A nanobody against a GST N-terminal domain-containing protein

The starting design was a nanobody (VHH) of 116 residues, modelled against the C-terminal helix and neighbouring strands of a GST N-terminal domain-containing protein from Gammaproteobacteria. All structures and binding outcomes described here were computed, and none was measured.

Target sequence: MLKEIISMFSEKFSKNDDNSETFIKDHYLYHYSSCPFCFRVSIGMKKLGINMEKRNIHEGTEYYNELKNGGGNTMVPCLRIDNNGESKWLYESADIMRYLENNFASND

Starting nanobody: QVQLVESGGGLVRTGGSLRLSCAASGSINGNYTTKWYRQAPGLQREWIATINIFGFTFYASSVEGRFTGSRENEETVYLYLNNLEPEDTAVYYCEVRDFETNARYWGQGTQVTVSS

In silico complex, binder last:
Amino acid sequence: MLKEIISMFSEKFSKNDDNSETFIKDHYLYHYSSCPFCFRVSIGMKKLGINMEKRNIHEGTEYYNELKNGGGNTMVPCLRIDNNGESKWLYESADIMRYLENNFASND
Amino acid sequence: QVQLVESGGGLVRTGGSLRLSCAASGSINGNYTTKWYRQAPGLQREWIATINIFGFTFYASSVEGRFTGSRENEETVYLYLNNLEPEDTAVYYCEVRDFETNARYWGQGTQVTVSS
């Protein structure tokens, strides 16, 4: 029951059914399903009208290893940003949200 | 107060190139994202490029491969417009957003006209 509720919740936030929502390529959010700070980032992305690929570090070992080896620690949420073979790894939900707001907030 | 001035627009033939610049005057904290937009007559303003605080560049699909953004220095960002088409005719604007304060600054725009 709790697992099903969390799964439904994660699925709801991962779906892009609004034509105003923009998928952001080359950005990857590392997370796991019951992480409260990861959820806060997801809410922030919804408010910004954006979505991106999410990488659950509890699903197999691939994403956990990417985070550990590329980012240098295994804390989540972590935002990976790729550009021309270079990656930046942002930890801390507040810093992630500042970056996303700076880059993707719409014009008023 | 920060002022932004776009320049480099003009009239060019199809297939031509232009270099737009976005120059900041006044005091900017040095950490900022520059975004380029354009607005053709009768259309909504369209985002076309971002040069973020890391120097990473992102492009709208309509211009990817033809337009290239780069940061020259702390005050100036360029947008190189290559292989221009009549559909690229628009007023081009830059927006600067200070990373620390989220303060937003707009330029007045520079006209790009592509003749067939």

Residues are numbered sequentially along each chain, without an antibody scheme. CDR2 covered the strands: F54 lay on target K88, L90 and helical Y99, F56 on the patch around target I81 and N83, and F58 on target H27. Along the helix, binder N52 hydrogen-bonded to target Y99, while binder T33, R97, D98 and F99 gathered around target N102. Binder R104 and W106 met the target's tail. This design was the first reference, and each candidate was built from the reference of the time and compared with it.

The first candidate changed T to I at position 50 and F to V at position 58, and scored far below the reference. Binder T50 had only grazed target N103, whereas F58 had rested on target H27. Valine may have been too short to replace the ring, but the candidate could not be placed reliably and was dropped.

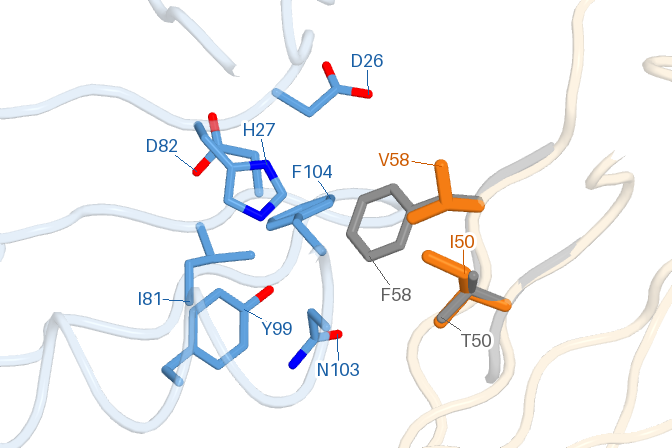
F to V at position 58 and T to I at position 50, overlaid on the reference pose near target H27 and N103, with old side chains gray, new ones orange and target residues blue. The close-ups each come from a single predicted structure, whose polar contacts are dashed; only those that persist from model to model count as bonds in the text.

F to Y at position 56 with R to Y at position 104 was expected to reduce affinity greatly. No dependable pose emerged. Binder R104 had hydrogen-bonded to target S106 and N107 and formed a salt bridge with D108, a charge pairing that tyrosine cannot supply. The other mutation added a hydroxyl to a ring that had lain against target I81.

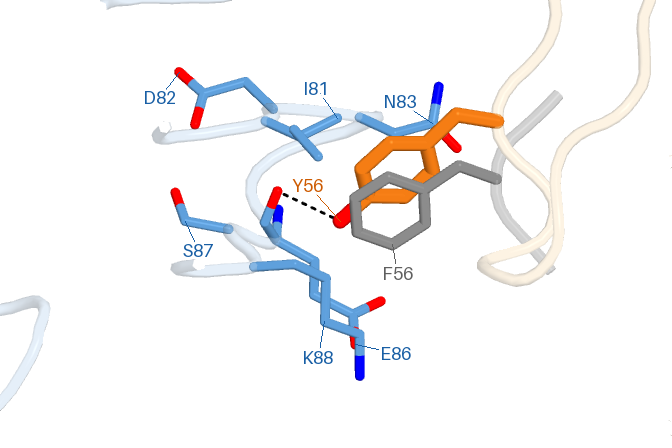
F to Y at position 56, beside target I81, N83 and K88.

Three mutations came together next: I to L at position 53, F to E at position 56 and F to Y at position 58. The modelled interaction became much weaker, and its geometry uncertain. Binder I53 had hardly met the target, and tyrosine preserved the ring that had faced target H27. Glutamate was the likeliest burden, bringing negative charge toward target D82 and E86.

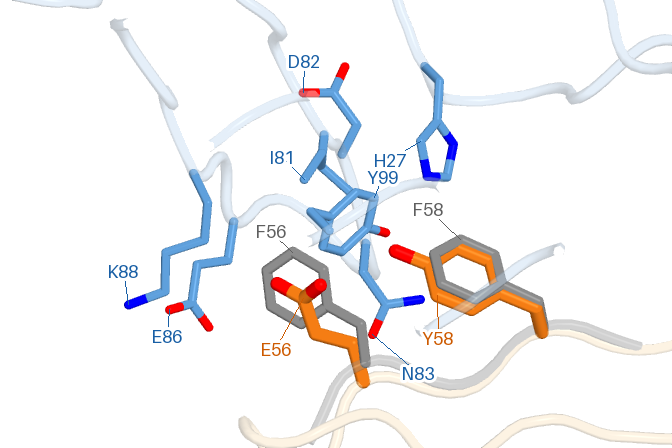
F to E at position 56 and F to Y at position 58, overlaid on the reference pose near target H27, D82 and E86.

Changing T to I at position 33 and R to K at position 104 was predicted to destabilize the complex severely, leaving no trustworthy pose. Isoleucine lacks the hydroxyl with which binder T33 had bonded to target N102. Lysine keeps its charge, but perhaps could not reproduce arginine's hydrogen bonds to the target's tail.

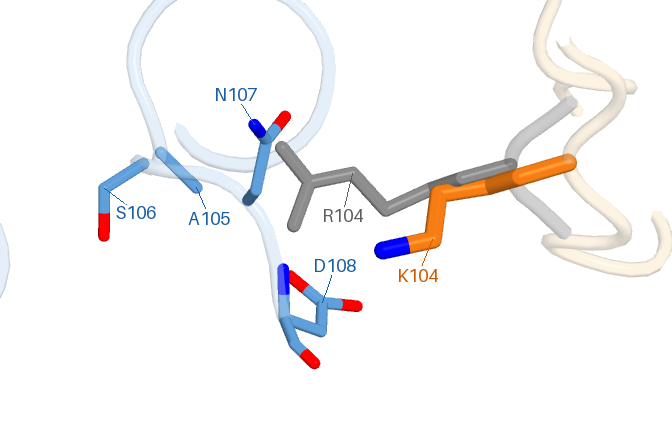
R to K at position 104, beside target S106, N107 and D108.

A candidate with F to Y at position 54, F to N at position 56 and R to F at position 104 scored far below the reference. It altered both rings lying on target K88 and removed the charge paired with target D108. With no credible placement, these possible costs could not be separated.

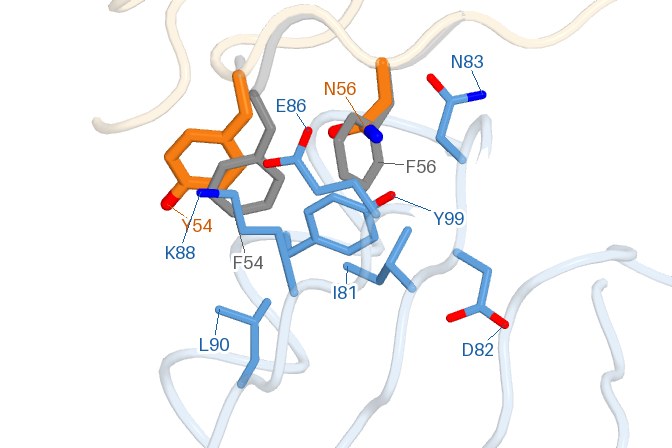
F to N at position 56 and F to Y at position 54, overlaid on the reference pose near target I81, K88 and Y99.

T to A at position 50 and D to R at position 98 were predicted to diminish binding sharply. The new arrangement was unresolved, and the old contacts explained little: binder T50 was marginal, and D98 had bonded to target N102 through its backbone, which arginine also has.

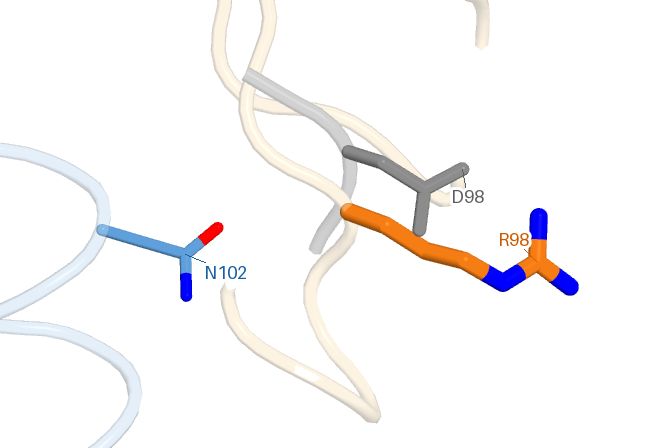
D to R at position 98, beside target N102.

With T to F at position 57 and R to S at position 97, the modelled interaction grew far weaker. Binder T57 had made a backbone hydrogen bond to target N83, while R97 had lain on target N102 and bonded to the backbone of E101. Serine probably lacked that reach, though no reliable pose showed it. The starting design remained the reference.

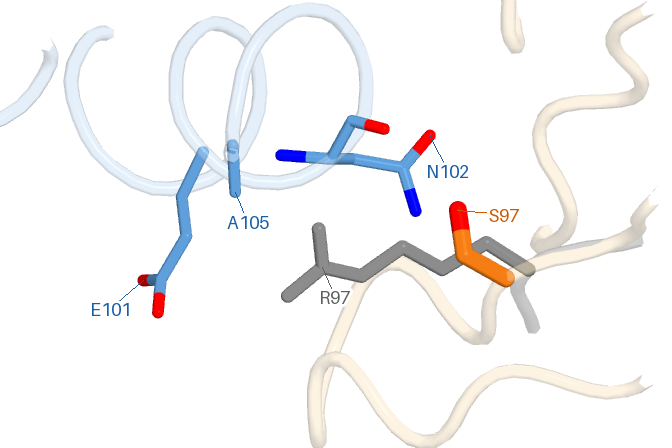
R to S at position 97, overlaid on the reference pose near target E101 and N102.

F to M at position 58 with D to H at position 98 was expected to enhance affinity. Where the ring had met target H27, the flexible methionine reached target F104, a suitably nonpolar partner. Position 98 lost its backbone bond to target N102, but binder Y37 gained a hydrogen bond to target N107. Both mutations entered the reference, their separate contributions unknown.

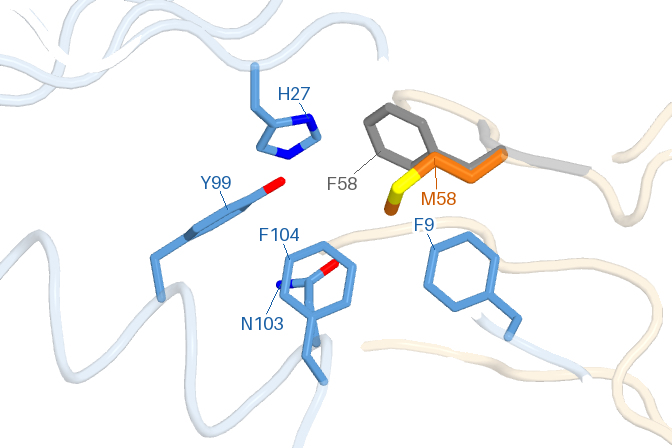
F to M at position 58 near target H27 and F104, with the old binder overlaid on the new pose.

T to H at position 50 and F to L at position 54 gave a candidate that scored far below this reference. It had no settled placement. Histidine may have crowded target N103, and leucine may have covered target K88, L90 and Y99 less well than a flat ring.

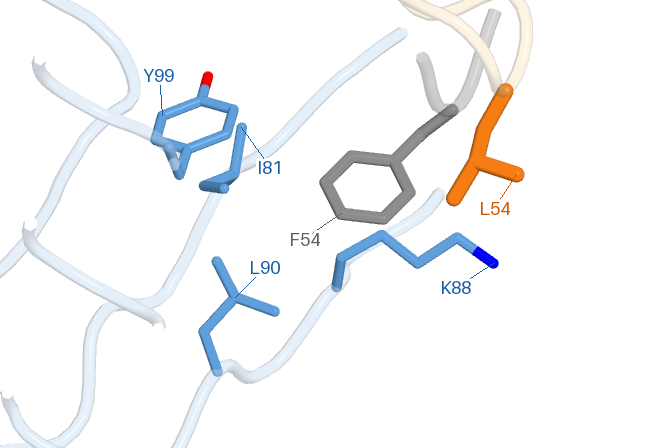
F to L at position 54, overlaid on the reference pose near target K88, L90 and Y99.

N to D at position 52 and N to Q at position 102 were predicted to stabilize the complex, and both were kept. Binder D52 retained the hydrogen bond to target Y99 and now also pressed against it; a carboxylate is a good acceptor for a tyrosine hydroxyl. Binder position 102, previously without a steady partner, reached target R98 and hydrogen-bonded to target N102, plausibly through glutamine's extra length.

The pose shifted as well. Binder K35 moved its hydrogen bond from the backbone of target N103 to that of N102, I53 settled on target Y99, and M58 met target N103. Binder T33 and Y37 lost their hydrogen bonds. The gain may therefore have reflected the whole rearrangement.

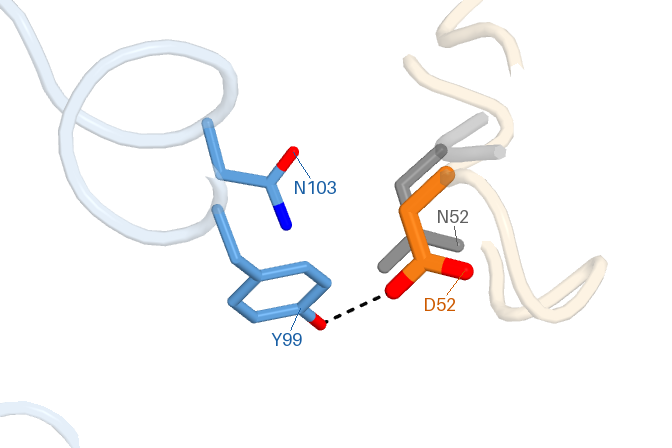
N to D at position 52, beside target Y99 and N103.

Mutating F to W at position 54 and F to S at position 56 was expected to reduce affinity greatly. Both rings had shared target I81 and K88. Tryptophan may have been too bulky and serine too small and polar, although the candidate's pose was too uncertain to tell.

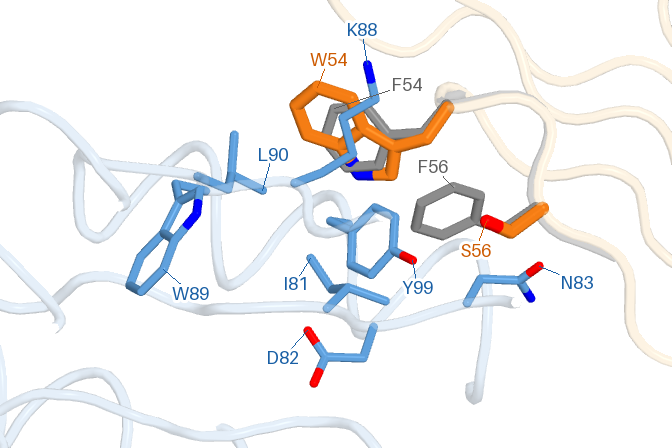
F to W at position 54 and F to S at position 56, overlaid on the reference pose near target I81, K88 and Y99.

Y to S at position 32, F to L at position 56 and M to F at position 58 together were predicted to boost binding. Position 32 had no steady partner before or after. Binder L56 kept target N83 but gave up I81 and K88, while F58 kept target F104 and exchanged N103 for K12 and F13. Elsewhere, binder D52 gained packing on target N103, and F99 lost a backbone bond to target R98. The aromatic cluster around position 58 may have offset the smaller residue at 56. All three mutations were carried forward.

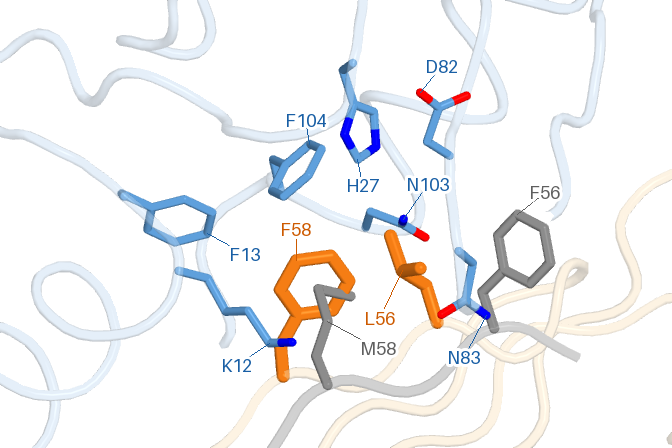
F to L at position 56 and M to F at position 58, near target K12, F13, N83 and F104.

The next candidate carried F to M at position 58 and H to L at position 98, and the modelled interaction became stronger. Methionine left target K12 and F13 and again lay on N103 and F104. Neither residue at position 98 touched the target steadily, so the contacts did not explain the gain. Since both directions of the exchange at 58 had now accompanied improvements, neither side chain was shown to be superior. This candidate became the reference.

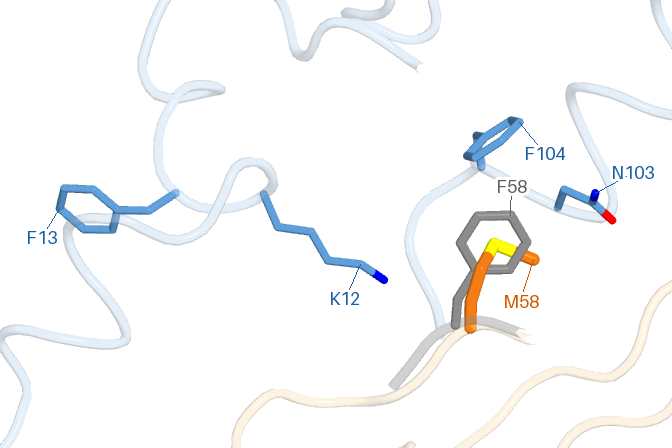
F to M at position 58, near target K12, F13, N103 and F104.

F to L at position 54 with F to I at position 99 was predicted to destabilize the complex severely, and no convincing pose remained. Binder F54 had spanned target I81, K88 and Y99, and F99 had covered target D95, R98 and Y99. Smaller aliphatic groups presumably could not replace the rings flanking that tyrosine.

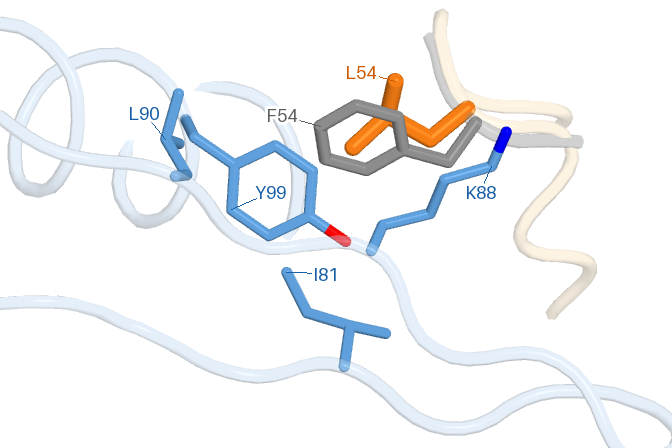
F to L at position 54, overlaid on the reference pose near target I81, K88 and Y99.

L to I at position 56 and E to K at position 100 left predicted binding about the same, and the reference stood. Isoleucine rested on target N83 as leucine had. Binder E100 had only brushed target R98 and lysine found no steady partner, which may be why the charge reversal was tolerated.

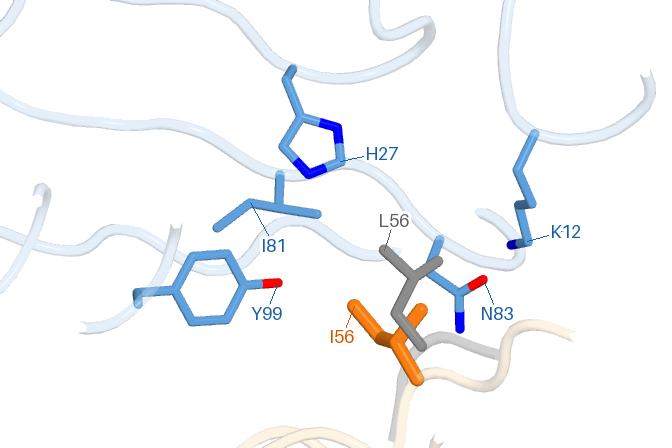
L to I at position 56, near target I81 and N83.

F to Y at position 54 with L to Q at position 56 scored far below the reference. Yet binder Y54 kept the packing on target I81, K88 and Y99 and added a backbone bond to N83, while Q56 stayed on target N83 and bonded to the backbone of D82. These contacts did not account for the loss. One possibility is that stripping water from the new polar groups cost more than the bonds repaid.

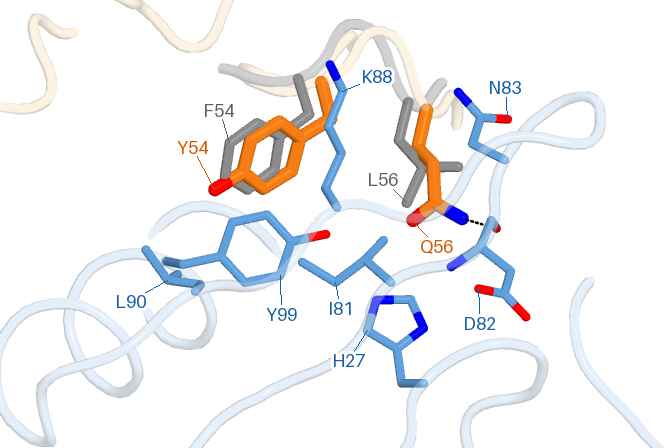
F to Y at position 54 and L to Q at position 56, near target I81, D82, N83 and Y99.

D to Y at position 52, G to K at position 55 and F to H at position 99 were predicted to diminish binding greatly. The candidate could not be positioned with confidence. Tyrosine replaced a compact residue bonded to target Y99 and N103, lysine added bulk near target N83, and histidine offered the target's helix a more polar ring. Any of these could have contributed.

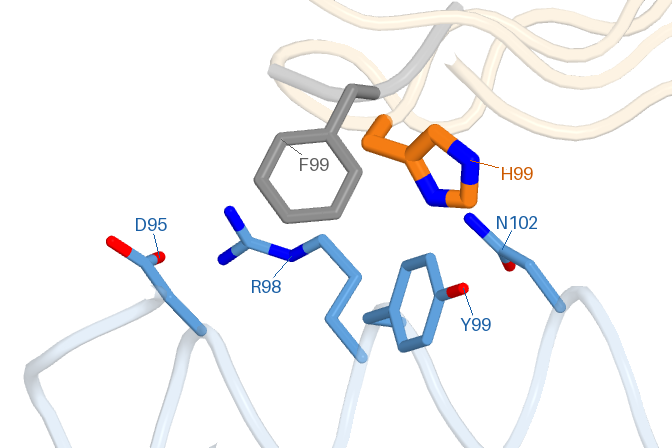
F to H at position 99, overlaid on the reference pose near target D95, R98 and Y99.

The best design overall scored far above the start and had a confidently predicted interface. It carried Y to S at position 32, N to D at position 52, F to L at position 56, F to M at position 58, D to L at position 98 and N to Q at position 102.

Final nanobody: QVQLVESGGGLVRTGGSLRLSCAASGSINGNSTTKWYRQAPGLQREWIATIDIFGLTMYASSVEGRFTGSRENEETVYLYLNNLEPEDTAVYYCEVRLFETQARYWGQGTQVTVSS

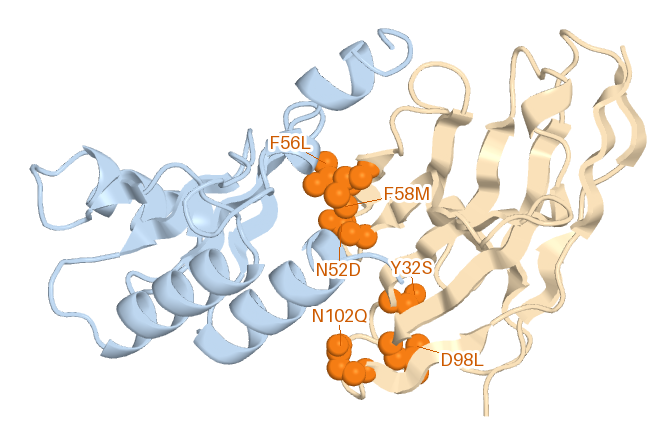
The final complex, with the target pale blue, the binder pale orange and side chains that differ from the start as orange spheres.

The predictions favored a binder that surrounded target Y99: phenylalanine at positions 54 and 99, isoleucine at 53, and a compact hydrogen-bonding residue such as aspartate at 52. They favored a nonpolar side chain at 56, such as leucine or isoleucine, against target N83, and methionine or phenylalanine at 58 against target F104. Long polar side chains completed the modelled interface, with binder K35 and R97 at target N102 and binder Q102 at target R98.

Because mutations always came in groups, the warnings rest on recurring patterns. The predictions disfavored every candidate that replaced binder F54 or F99, put a polar or charged group at 56, or changed T50 or R104, although those last two were not among the final design's main contacts. On the target's strands, they favored keeping nonpolar side chains over polar replacements, even when the replacements added hydrogen bonds.